Engineer: The target is a Suppressor of fused-like domain-containing protein from Auriculariopsis ampla, possibly a single domain of it. Its site combines helices, strand residues and loops, and the binder is a nanobody.

Target sequence: MEYAGQPSPVVAPPKMPGFLQSSHPSQADIPELPAEHWTTPDHYWNYGWPMSMDEVHAFLEAHRPRRLQSAPIFKLVAVGSFATINSGWYGVRHVYVEPTESVNGLSELATPDGRPGVSFFMLVSTASEYYFRTRPSKEQMAKLVELFGKEPCWMKDALEKKLWHEYYHFDI

Starting nanobody: QLQLVESGGGLVQAGGSMRLSCAASGSIGNKLIGWHRQAPGKQRELVAAIHNSITYYDDSVKGRFTISRDNTKNTVYLQMNSLKVEDTAVYYCARIDFFPGLTYYWGQGTQVTVSS

Here is the predicted structure of the unmutated complex.
């Protein structure tokens, strides 16, 4: 069952979906979705790292300095590739998230629909059961946290759901 | 071995439009694909690139060129509108890999000539 269509049980106060927890003890623990996700039904939510372009440059300087003075798309793809290779977890993907008061460093690359977006390296997403239940191990998460230098967080995807499916075609 | 074949080039008047195609012999789904161009006497330069939903355009073509792809046809397109004489070049597509190091797999190129 896909959660993209949002199940329609009851009016009751917002609650986190039960399928969010893995039964496998070695998988990383992911915080509960923020309650705000109930009031934003037209958007998916992502767990991962927002990165300003200054943060992208710092990441690349620390890990892969020279090759990455090229066009912005090379920088963003290189961050994802390096994180995947060094953590051993294949699920790191770039998306755009909506800016907030505290996280407002816009990507150098325009969102697919031209609206403001912050570059985000997601691990987990509400966009499908697969993206929601597929998690790094605790060891892989520890490596990712070290690489990004901060804890991941939940943020709202910048695209409305129908545009999301039009533009994102991730490999499974 | 992956092969890339460009098509769609030719002669066009300034202000006109043209669409280039880059057909791949294999899957391009998660690959970084770039359109580059090389004008006479100039170095080859990146014009536009696409990876999943991320797109990039050089400043000289923003608002005029659009890169897109069709994964069912393993093809990347470059739609070029409001063409200028300075857009005259051989256009190449490339698959760009980052692992183990930055590597380009080039097509043979297609000539675009913009006349005034």
């Amino acid at each position: 069952m896909e959660y993209a269509g949002q199940p329609s049980p009851v009016v009751a106060p917002p609650k986190m979906p039960g399928f969010l927890q893995s039964s496998h003890p070695s998988q990383a623990d992911i915080p509960e979705l923020p309650a705000e996700h109930w009031t934003t039904p037209d958007h998916y939510w992502n767990y991962g790292w927002p990165m300003s372009m200054d943060e992208v440059h710092a990441f690349l300087e620390a890990h892969r300095p020279r090759r990455l003075q090229s066009a912005p798309i090379f920088k963003l793809v290189a961050v994802g590739s390096f994180a995947t290779i060094n953590s051993g977890w294949y699920g790191v993907r770039h998306v755009y998230v909506e800016p907030t008061e505290s996280v407002n460093g816009l990507s150098e690359l325009a969102t697919p629909d031209g609206r403001p977006g912050v570059s985000f390296f997601m691990l987990v997403s509400t966009a499908s059961e697969y993206y929601f239940r597929t998690r790094p191990s605790k060891e892989q998460m520890a490596k990712l946290v070290e690489l990004f230098g901060k804890e991941p967080c939940w943020m709202k995807d910048a695209l409305e759901k129908k545009l999301w499916h039009e533009y994102y075609h991730f490999d499974i | 071995q992956l092969q890339l074949v460009e098509s769609g080039g030719g002669l066009v008047q300034a202000g006109g439009s043209m669409r280039l195609s880059c057909a791949a012999s294999g899957s391009i789904g998660n690959k970084l694909i770039g359109w580059h161009r090389q004008a006479p006497g100039k170095q080859r330069e990146l014009v536009a690139a696409i990876h999943n939903s991320i797109t990039y355009y050089d400043d000289s073509v923003k608002g005029r060129f659009t890169i897109s792809r069709d994964n069912t046809k393993n093809t990347v397109y470059l739609q070029m509108n409001s063409l200028k004489v300075e857009d005259t070049a051989v256009y190449y597509c490339a698959r760009i890999d980052f692992f183990p190091g930055l590597t380009y797999y080039w097509g043979q190129g297609t000539q675009v000539t913009v006349s005034s």

Analyst: All structures and binding changes here are computed predictions, not laboratory measurements. Numbering runs sequentially along each chain, without an antibody scheme. Each candidate makes swaps in the parent, the best nanobody so far.

Engineer: What does F to L at position 99 do to binding?

Analyst: It is predicted to impair binding. In the CDR3 loop, F99 rests against target I85. The leucine candidate has no reliable pose, leaving the cause uncertain, and the parent stays.

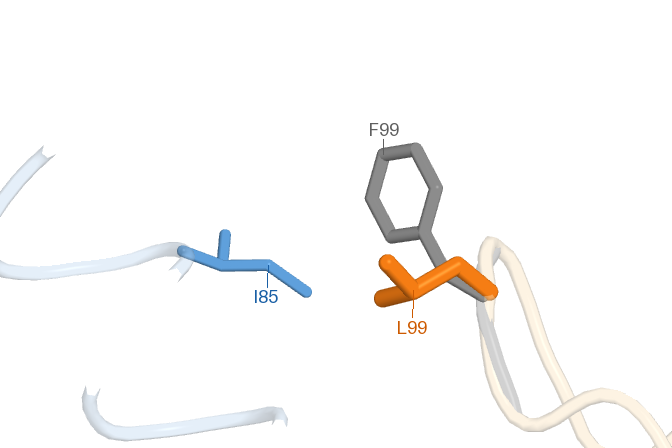
F to L at position 99 is overlaid on the parent's pose near target I85, with the old side chain gray, the new orange and target residues blue. The close-ups each come from a single predicted structure, whose polar contacts are dashed; a bond that most other predictions lack is treated as absent in the text.

Engineer: What is expected from Y to I at position 56 together with L to W at position 102?

Analyst: Binding is likely impaired. Y56 in CDR2 lies against target A71, P72, I73 and L109, while L102 in CDR3 meets target F74. The candidate cannot be placed confidently, and neither swap can be blamed alone.

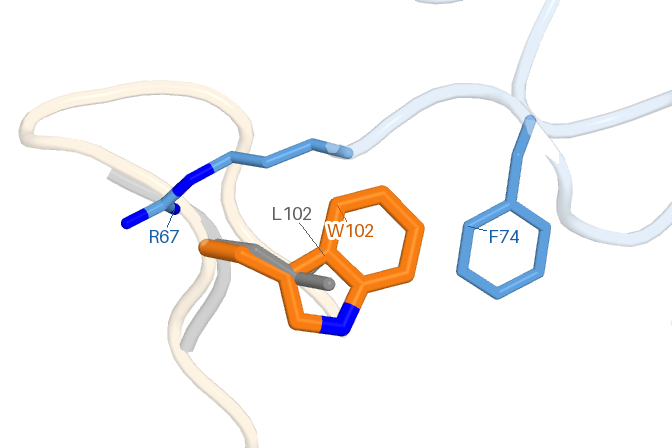
L to W at position 102 is overlaid on the parent's pose near target R67 and F74.

Engineer: After A to F at position 49, does binding go down?

Analyst: Yes, predicted binding falls. A49 in CDR2 sits against target I73. No dependable pose emerges, but a ring may be too bulky where a methyl group already reaches the target.

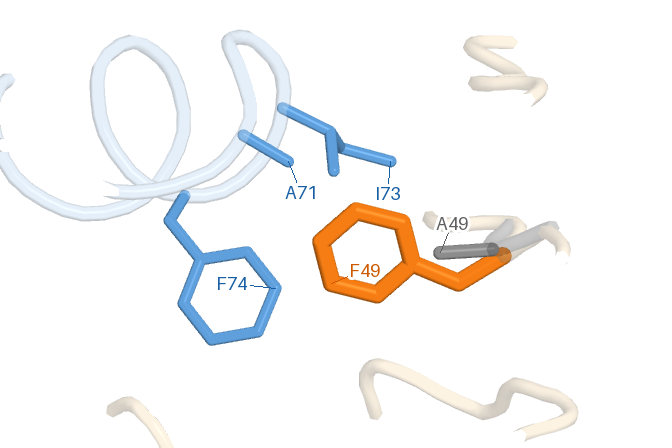
A to F at position 49 is overlaid on the parent's pose near target A71, I73 and F74.

Engineer: Would Y to S at position 56 bind better or worse?

Analyst: Worse than the parent, by prediction. Its placement is unresolved, though serine presumably cannot cover the nonpolar patch that tyrosine spans around target P72.

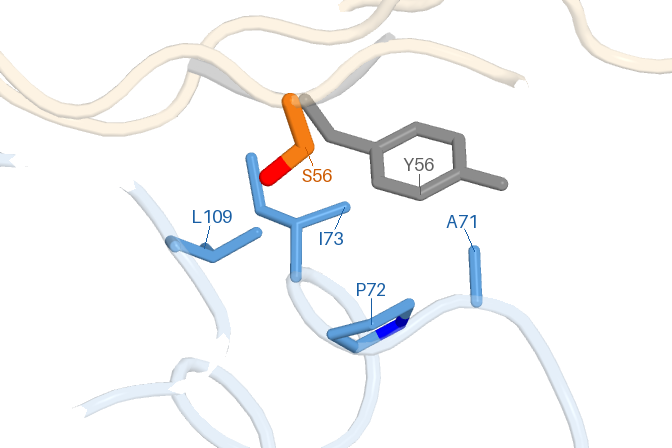
Y to S at position 56 is overlaid on the parent's pose near target A71, P72, I73 and L109.

Engineer: True or false: I to L at position 54 strengthens binding.

Analyst: True, predicted binding improves. This CDR2 residue keeps its contacts with target I73, H94 and L109 and adds L76. Leucine branches farther from the backbone than isoleucine, which may suit this largely hydrophobic patch. This candidate becomes the parent.

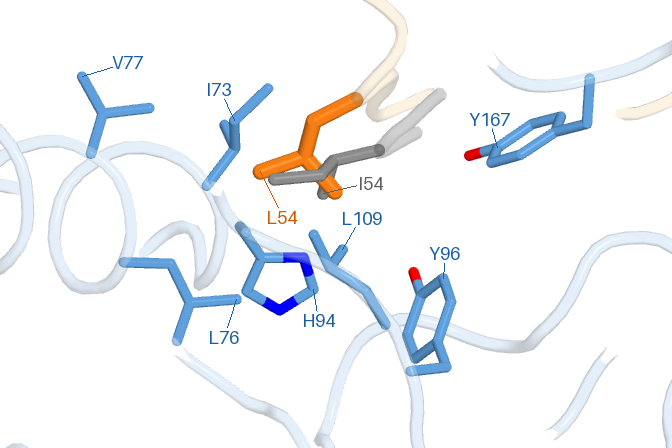
I to L at position 54 is shown among target I73, L76, H94, Y96 and L109.

Engineer: Explain the effect of A to I at position 49 with I to F at position 50.

Analyst: Together they greatly impair modelled binding. Binder A49 presses on target I73, which binder I50 only grazes. Added bulk may crowd this part of CDR2, but the pose is uncertain and the effects are inseparable.

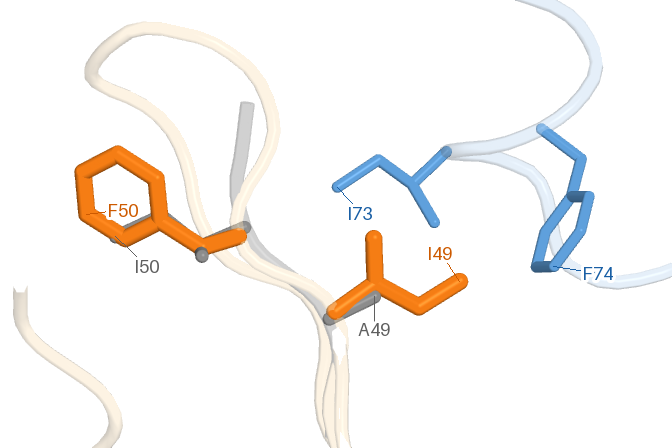
A to I at position 49 and I to F at position 50 are overlaid on the parent's pose near target I73 and F74.

Engineer: Give the expected outcome of H to G at position 51.

Analyst: Likely much weaker binding. H51 in CDR2 leans on target V77. Glycine removes that side chain and may loosen the loop, though no trustworthy pose confirms this.

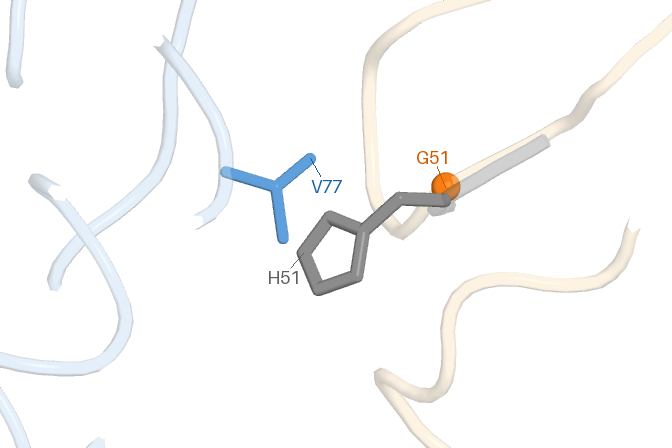
H to G at position 51 is shown beside target V77.

Engineer: Does binding drop with H to V at position 51?

Analyst: Yes, it is predicted to drop steeply, with no settled pose. A nonpolar partner for target V77 seems insufficient, so histidine's flat shape or polarity may matter.

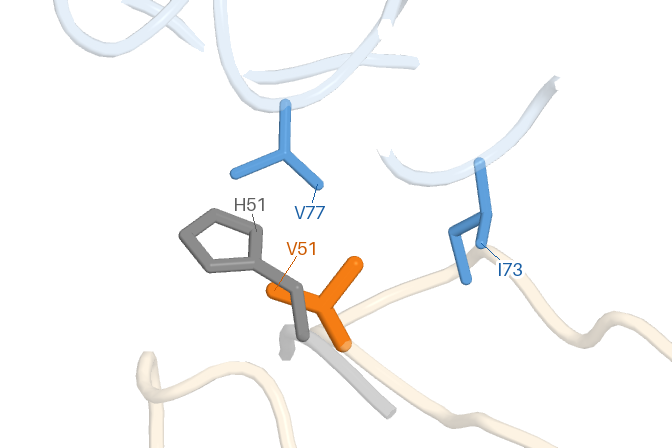
H to V at position 51 is shown beside target I73 and V77.

Engineer: Is Y to I at position 56, by itself, better or worse than the parent?

Analyst: Far worse in the prediction. The candidate finds no convincing placement. Isoleucine is hydrophobic, but probably cannot reproduce the broad face that tyrosine lays against target A71, P72 and I73.

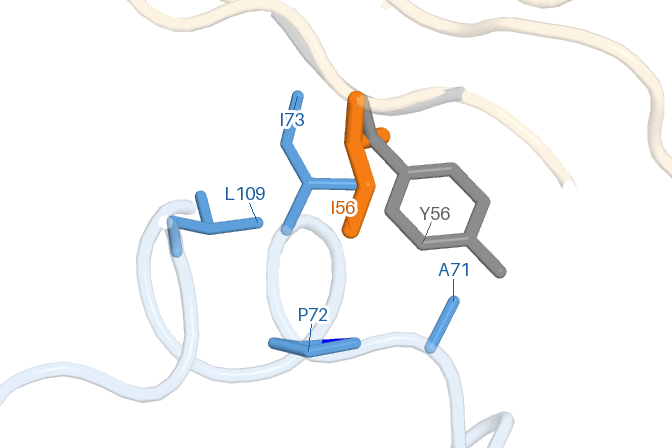
Y to I at position 56 is overlaid on the parent's pose near target A71, P72, I73 and L109.

Engineer: True or false: A to L at position 49 strengthens binding.

Analyst: False; computed binding gets much weaker, and the pose is unreliable. Every larger residue tried here accompanies a loss, suggesting little room beside target I73.

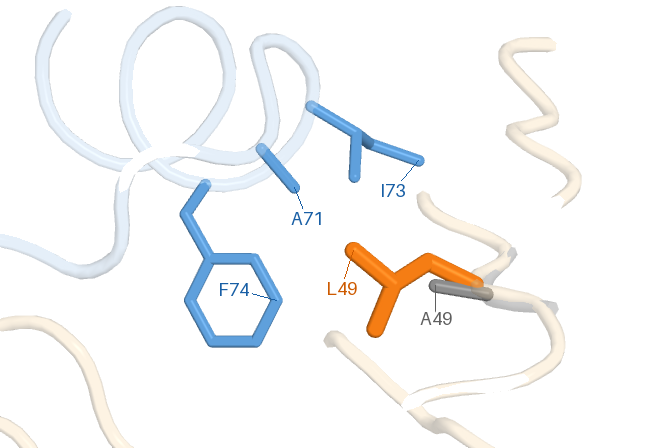
A to L at position 49 is overlaid on the parent's pose near target A71, I73 and F74.

Engineer: What does Y to G at position 56 do?

Analyst: It severely impairs predicted binding. The new contacts are unknown, but glycine, serine and isoleucine all falling short suggests that the surface around target P72 favors an aromatic ring.

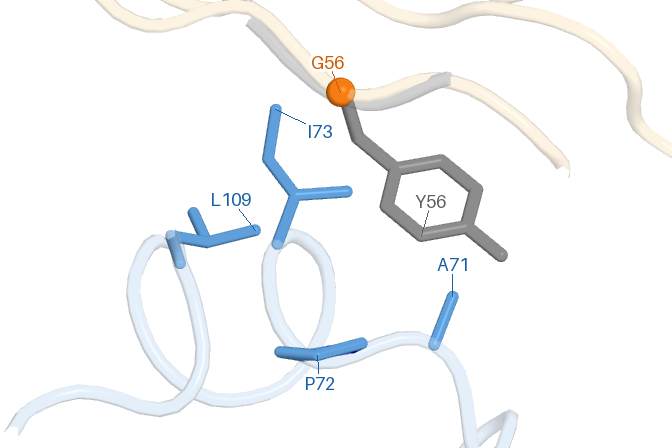
Y to G at position 56 is overlaid on the parent's pose near target A71, P72, I73 and L109.

Engineer: What is the outlook for F to R at position 99?

Analyst: Binding is likely far weaker. In this parent, F99 touches target S81, F82 and I85. Arginine yields no firm pose; its charge may be costly against that mostly nonpolar surface.

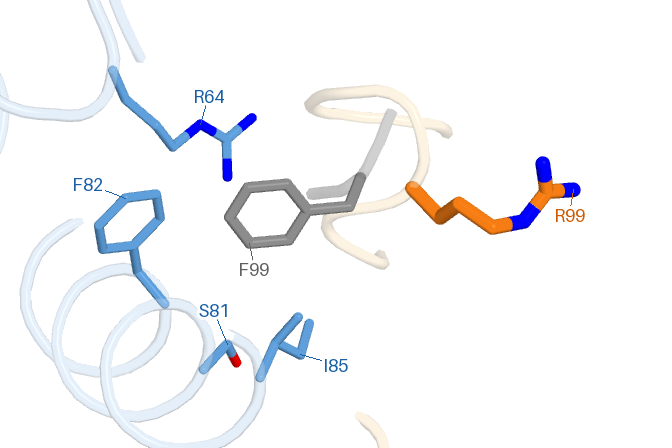
F to R at position 99 is overlaid on the parent's pose near target R64, S81, F82 and I85.

Engineer: After G to I at position 29, does binding go down?

Analyst: No, it is predicted to go up instead. In CDR1, glycine hardly reaches target D171, whereas isoleucine settles against it. The added contact surface plausibly helps, and this candidate becomes the parent.

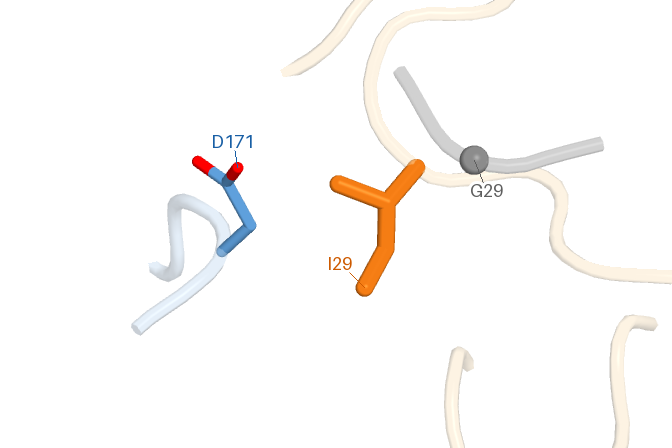
G to I at position 29 is shown near target D171, with the old binder overlaid on the new pose.

Engineer: Would L to I at position 54 plus F to L at position 99 bind better or worse?

Analyst: Much worse, as modelled. Binder position 54 keeps target I73, L76 and H94 but loses Y96 and L109. Position 99 loses target R64, S81 and F82, retaining I85. Both patches thin out, so this pair alone cannot assign the blame.

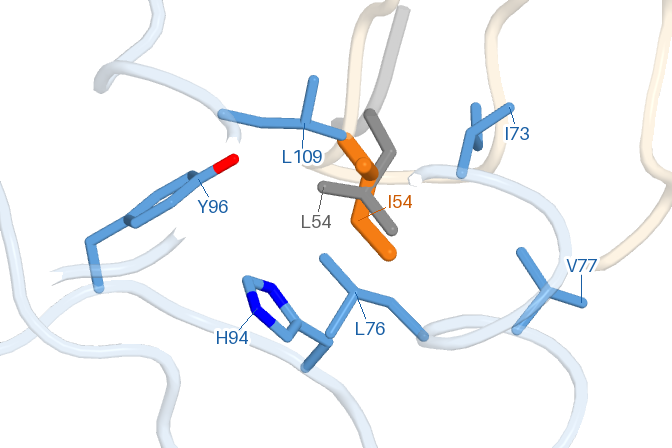
L to I at position 54 is shown among target I73, L76, H94, Y96 and L109.

Engineer: True or false: F to L at position 99 alone strengthens this parent's binding.

Analyst: False; predicted binding is essentially unchanged, so F99 stays. Leucine holds target F82 and I85 while giving up R64 and S81. This implicates isoleucine at binder position 54, alone or in combination, in the previous loss. Leucine at 99 hurts the starting design, so its tolerance apparently depends on support elsewhere.

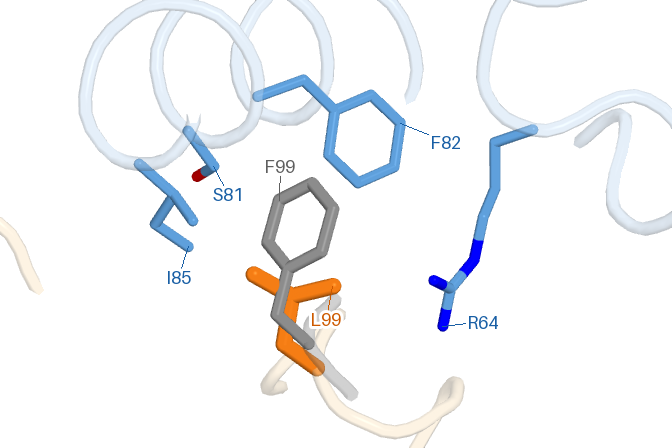
F to L at position 99 is shown beside target R64, S81, F82 and I85.

Engineer: Explain what S to N at position 53 and T to W at position 55 do together.

Analyst: They leave computed binding about level. In CDR2, N53 trades serine's backbone hydrogen bond with target Y167 for a bond to the target H94 backbone, keeping target Y168 and adding F170. Where threonine only skims the surface, W55 hydrogen bonds to the target G5 backbone and contacts target G5, P112 and Y167.

However, the pose shifts, and binder F99 loses target R64, S81 and F82. Gains and losses may cancel, and neither swap is kept.

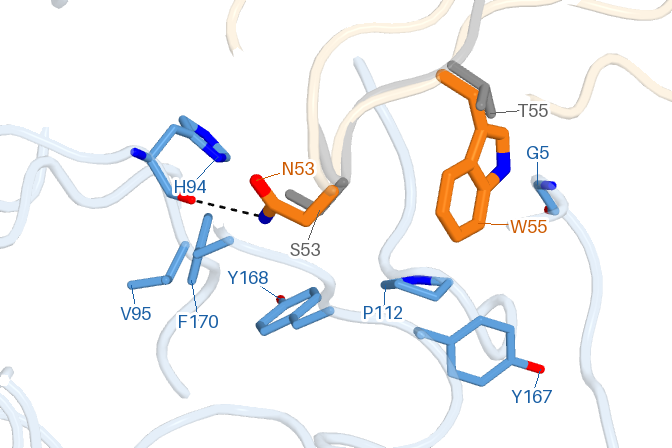
S to N at position 53 and T to W at position 55 are shown with target G5, H94, P112, Y167, Y168 and F170.

Engineer: What is expected from N to E at position 30 with T to V at position 55?

Analyst: Binding is likely improved. In CDR1, N30 only brushes target D171. E30 lies against target R93, F170 and D171, forming a salt bridge with R93 and a hydrogen bond to the D171 backbone, despite that residue's nearby negative charge. V55, like threonine, makes only glancing contact. Binder I29 also gains target F170, while binder F99 loses target R64. The contacts point toward glutamate, but neither swap is tested alone. Both enter the parent.

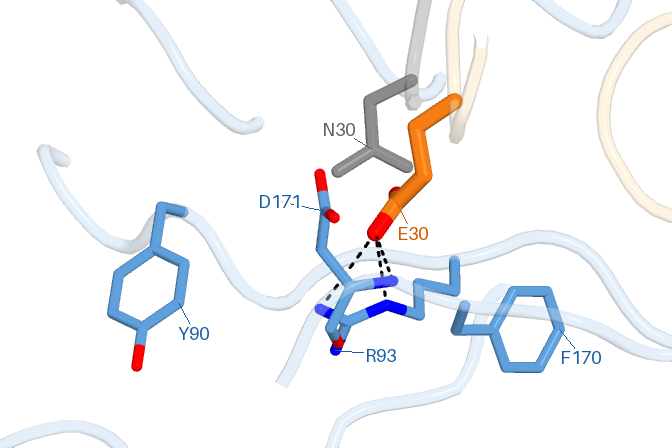
N to E at position 30 is shown with target Y90, R93, F170 and D171.

Engineer: Does binding fall after Y to Q at position 104?

Analyst: Yes, predicted binding falls sharply. Y104 in CDR3 hydrogen bonds to target Q69, while glutamine holds no stable contact, perhaps for lack of reach. Binder E30 also loses target F170 and its bond to the D171 backbone. New hydrogen bonds from binder S53 to target H94, and relief from the like charge at target D171, apparently cannot compensate. Tyrosine stays.

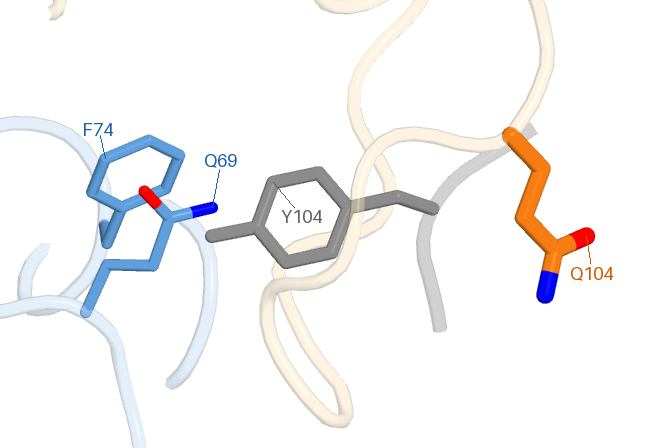
Y to Q at position 104 is shown beside target Q69 and F74.

Engineer: Which candidate ranks highest overall?

Analyst: The one carrying I29, E30, L54 and V55. It is predicted to bind far better than the start, with a confidently modelled interface.

Its sequence: QLQLVESGGGLVQAGGSMRLSCAASGSIIEKLIGWHRQAPGKQRELVAAIHNSLVYYDDSVKGRFTISRDNTKNTVYLQMNSLKVEDTAVYYCARIDFFPGLTYYWGQGTQVTVSS

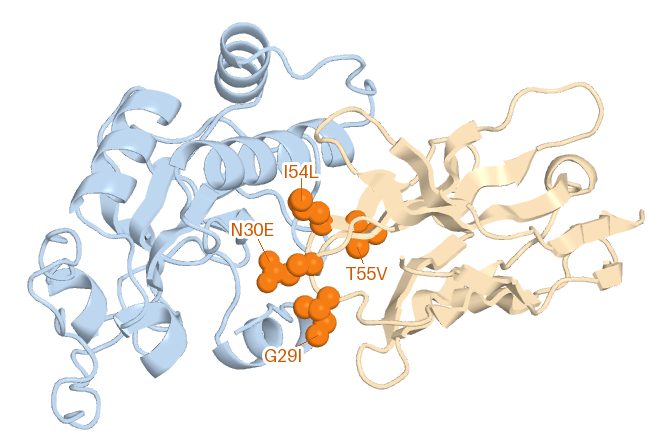
The whole complex shows the target in pale blue, the binder in pale orange and side chains differing from the start as orange spheres.

Engineer: What does this target want from a binder?

Analyst: The predictions favor close, mostly hydrophobic packing on the helical target residues I73, F74 and V77. Binder L32, L46, I96 and F98 supply part of it, though no swap tests them. In CDR2, they favor a small alanine at 49, histidine at 51, leucine at 54 and tyrosine's ring at 56. CDR3 does best with a hydrophobic residue at 99 against target I85 and tyrosine at 104 reaching target Q69. In CDR1, isoleucine at 29 suits the target's tail, and glutamate at 30, assessed only alongside V55, pairs with target R93.

They disfavor bulk at binder position 49, glycine or valine at 51, isoleucine at 54, ring loss at 56, arginine at 99 and glutamine at 104. Extra contacts may bring no predicted gain when others are lost in exchange.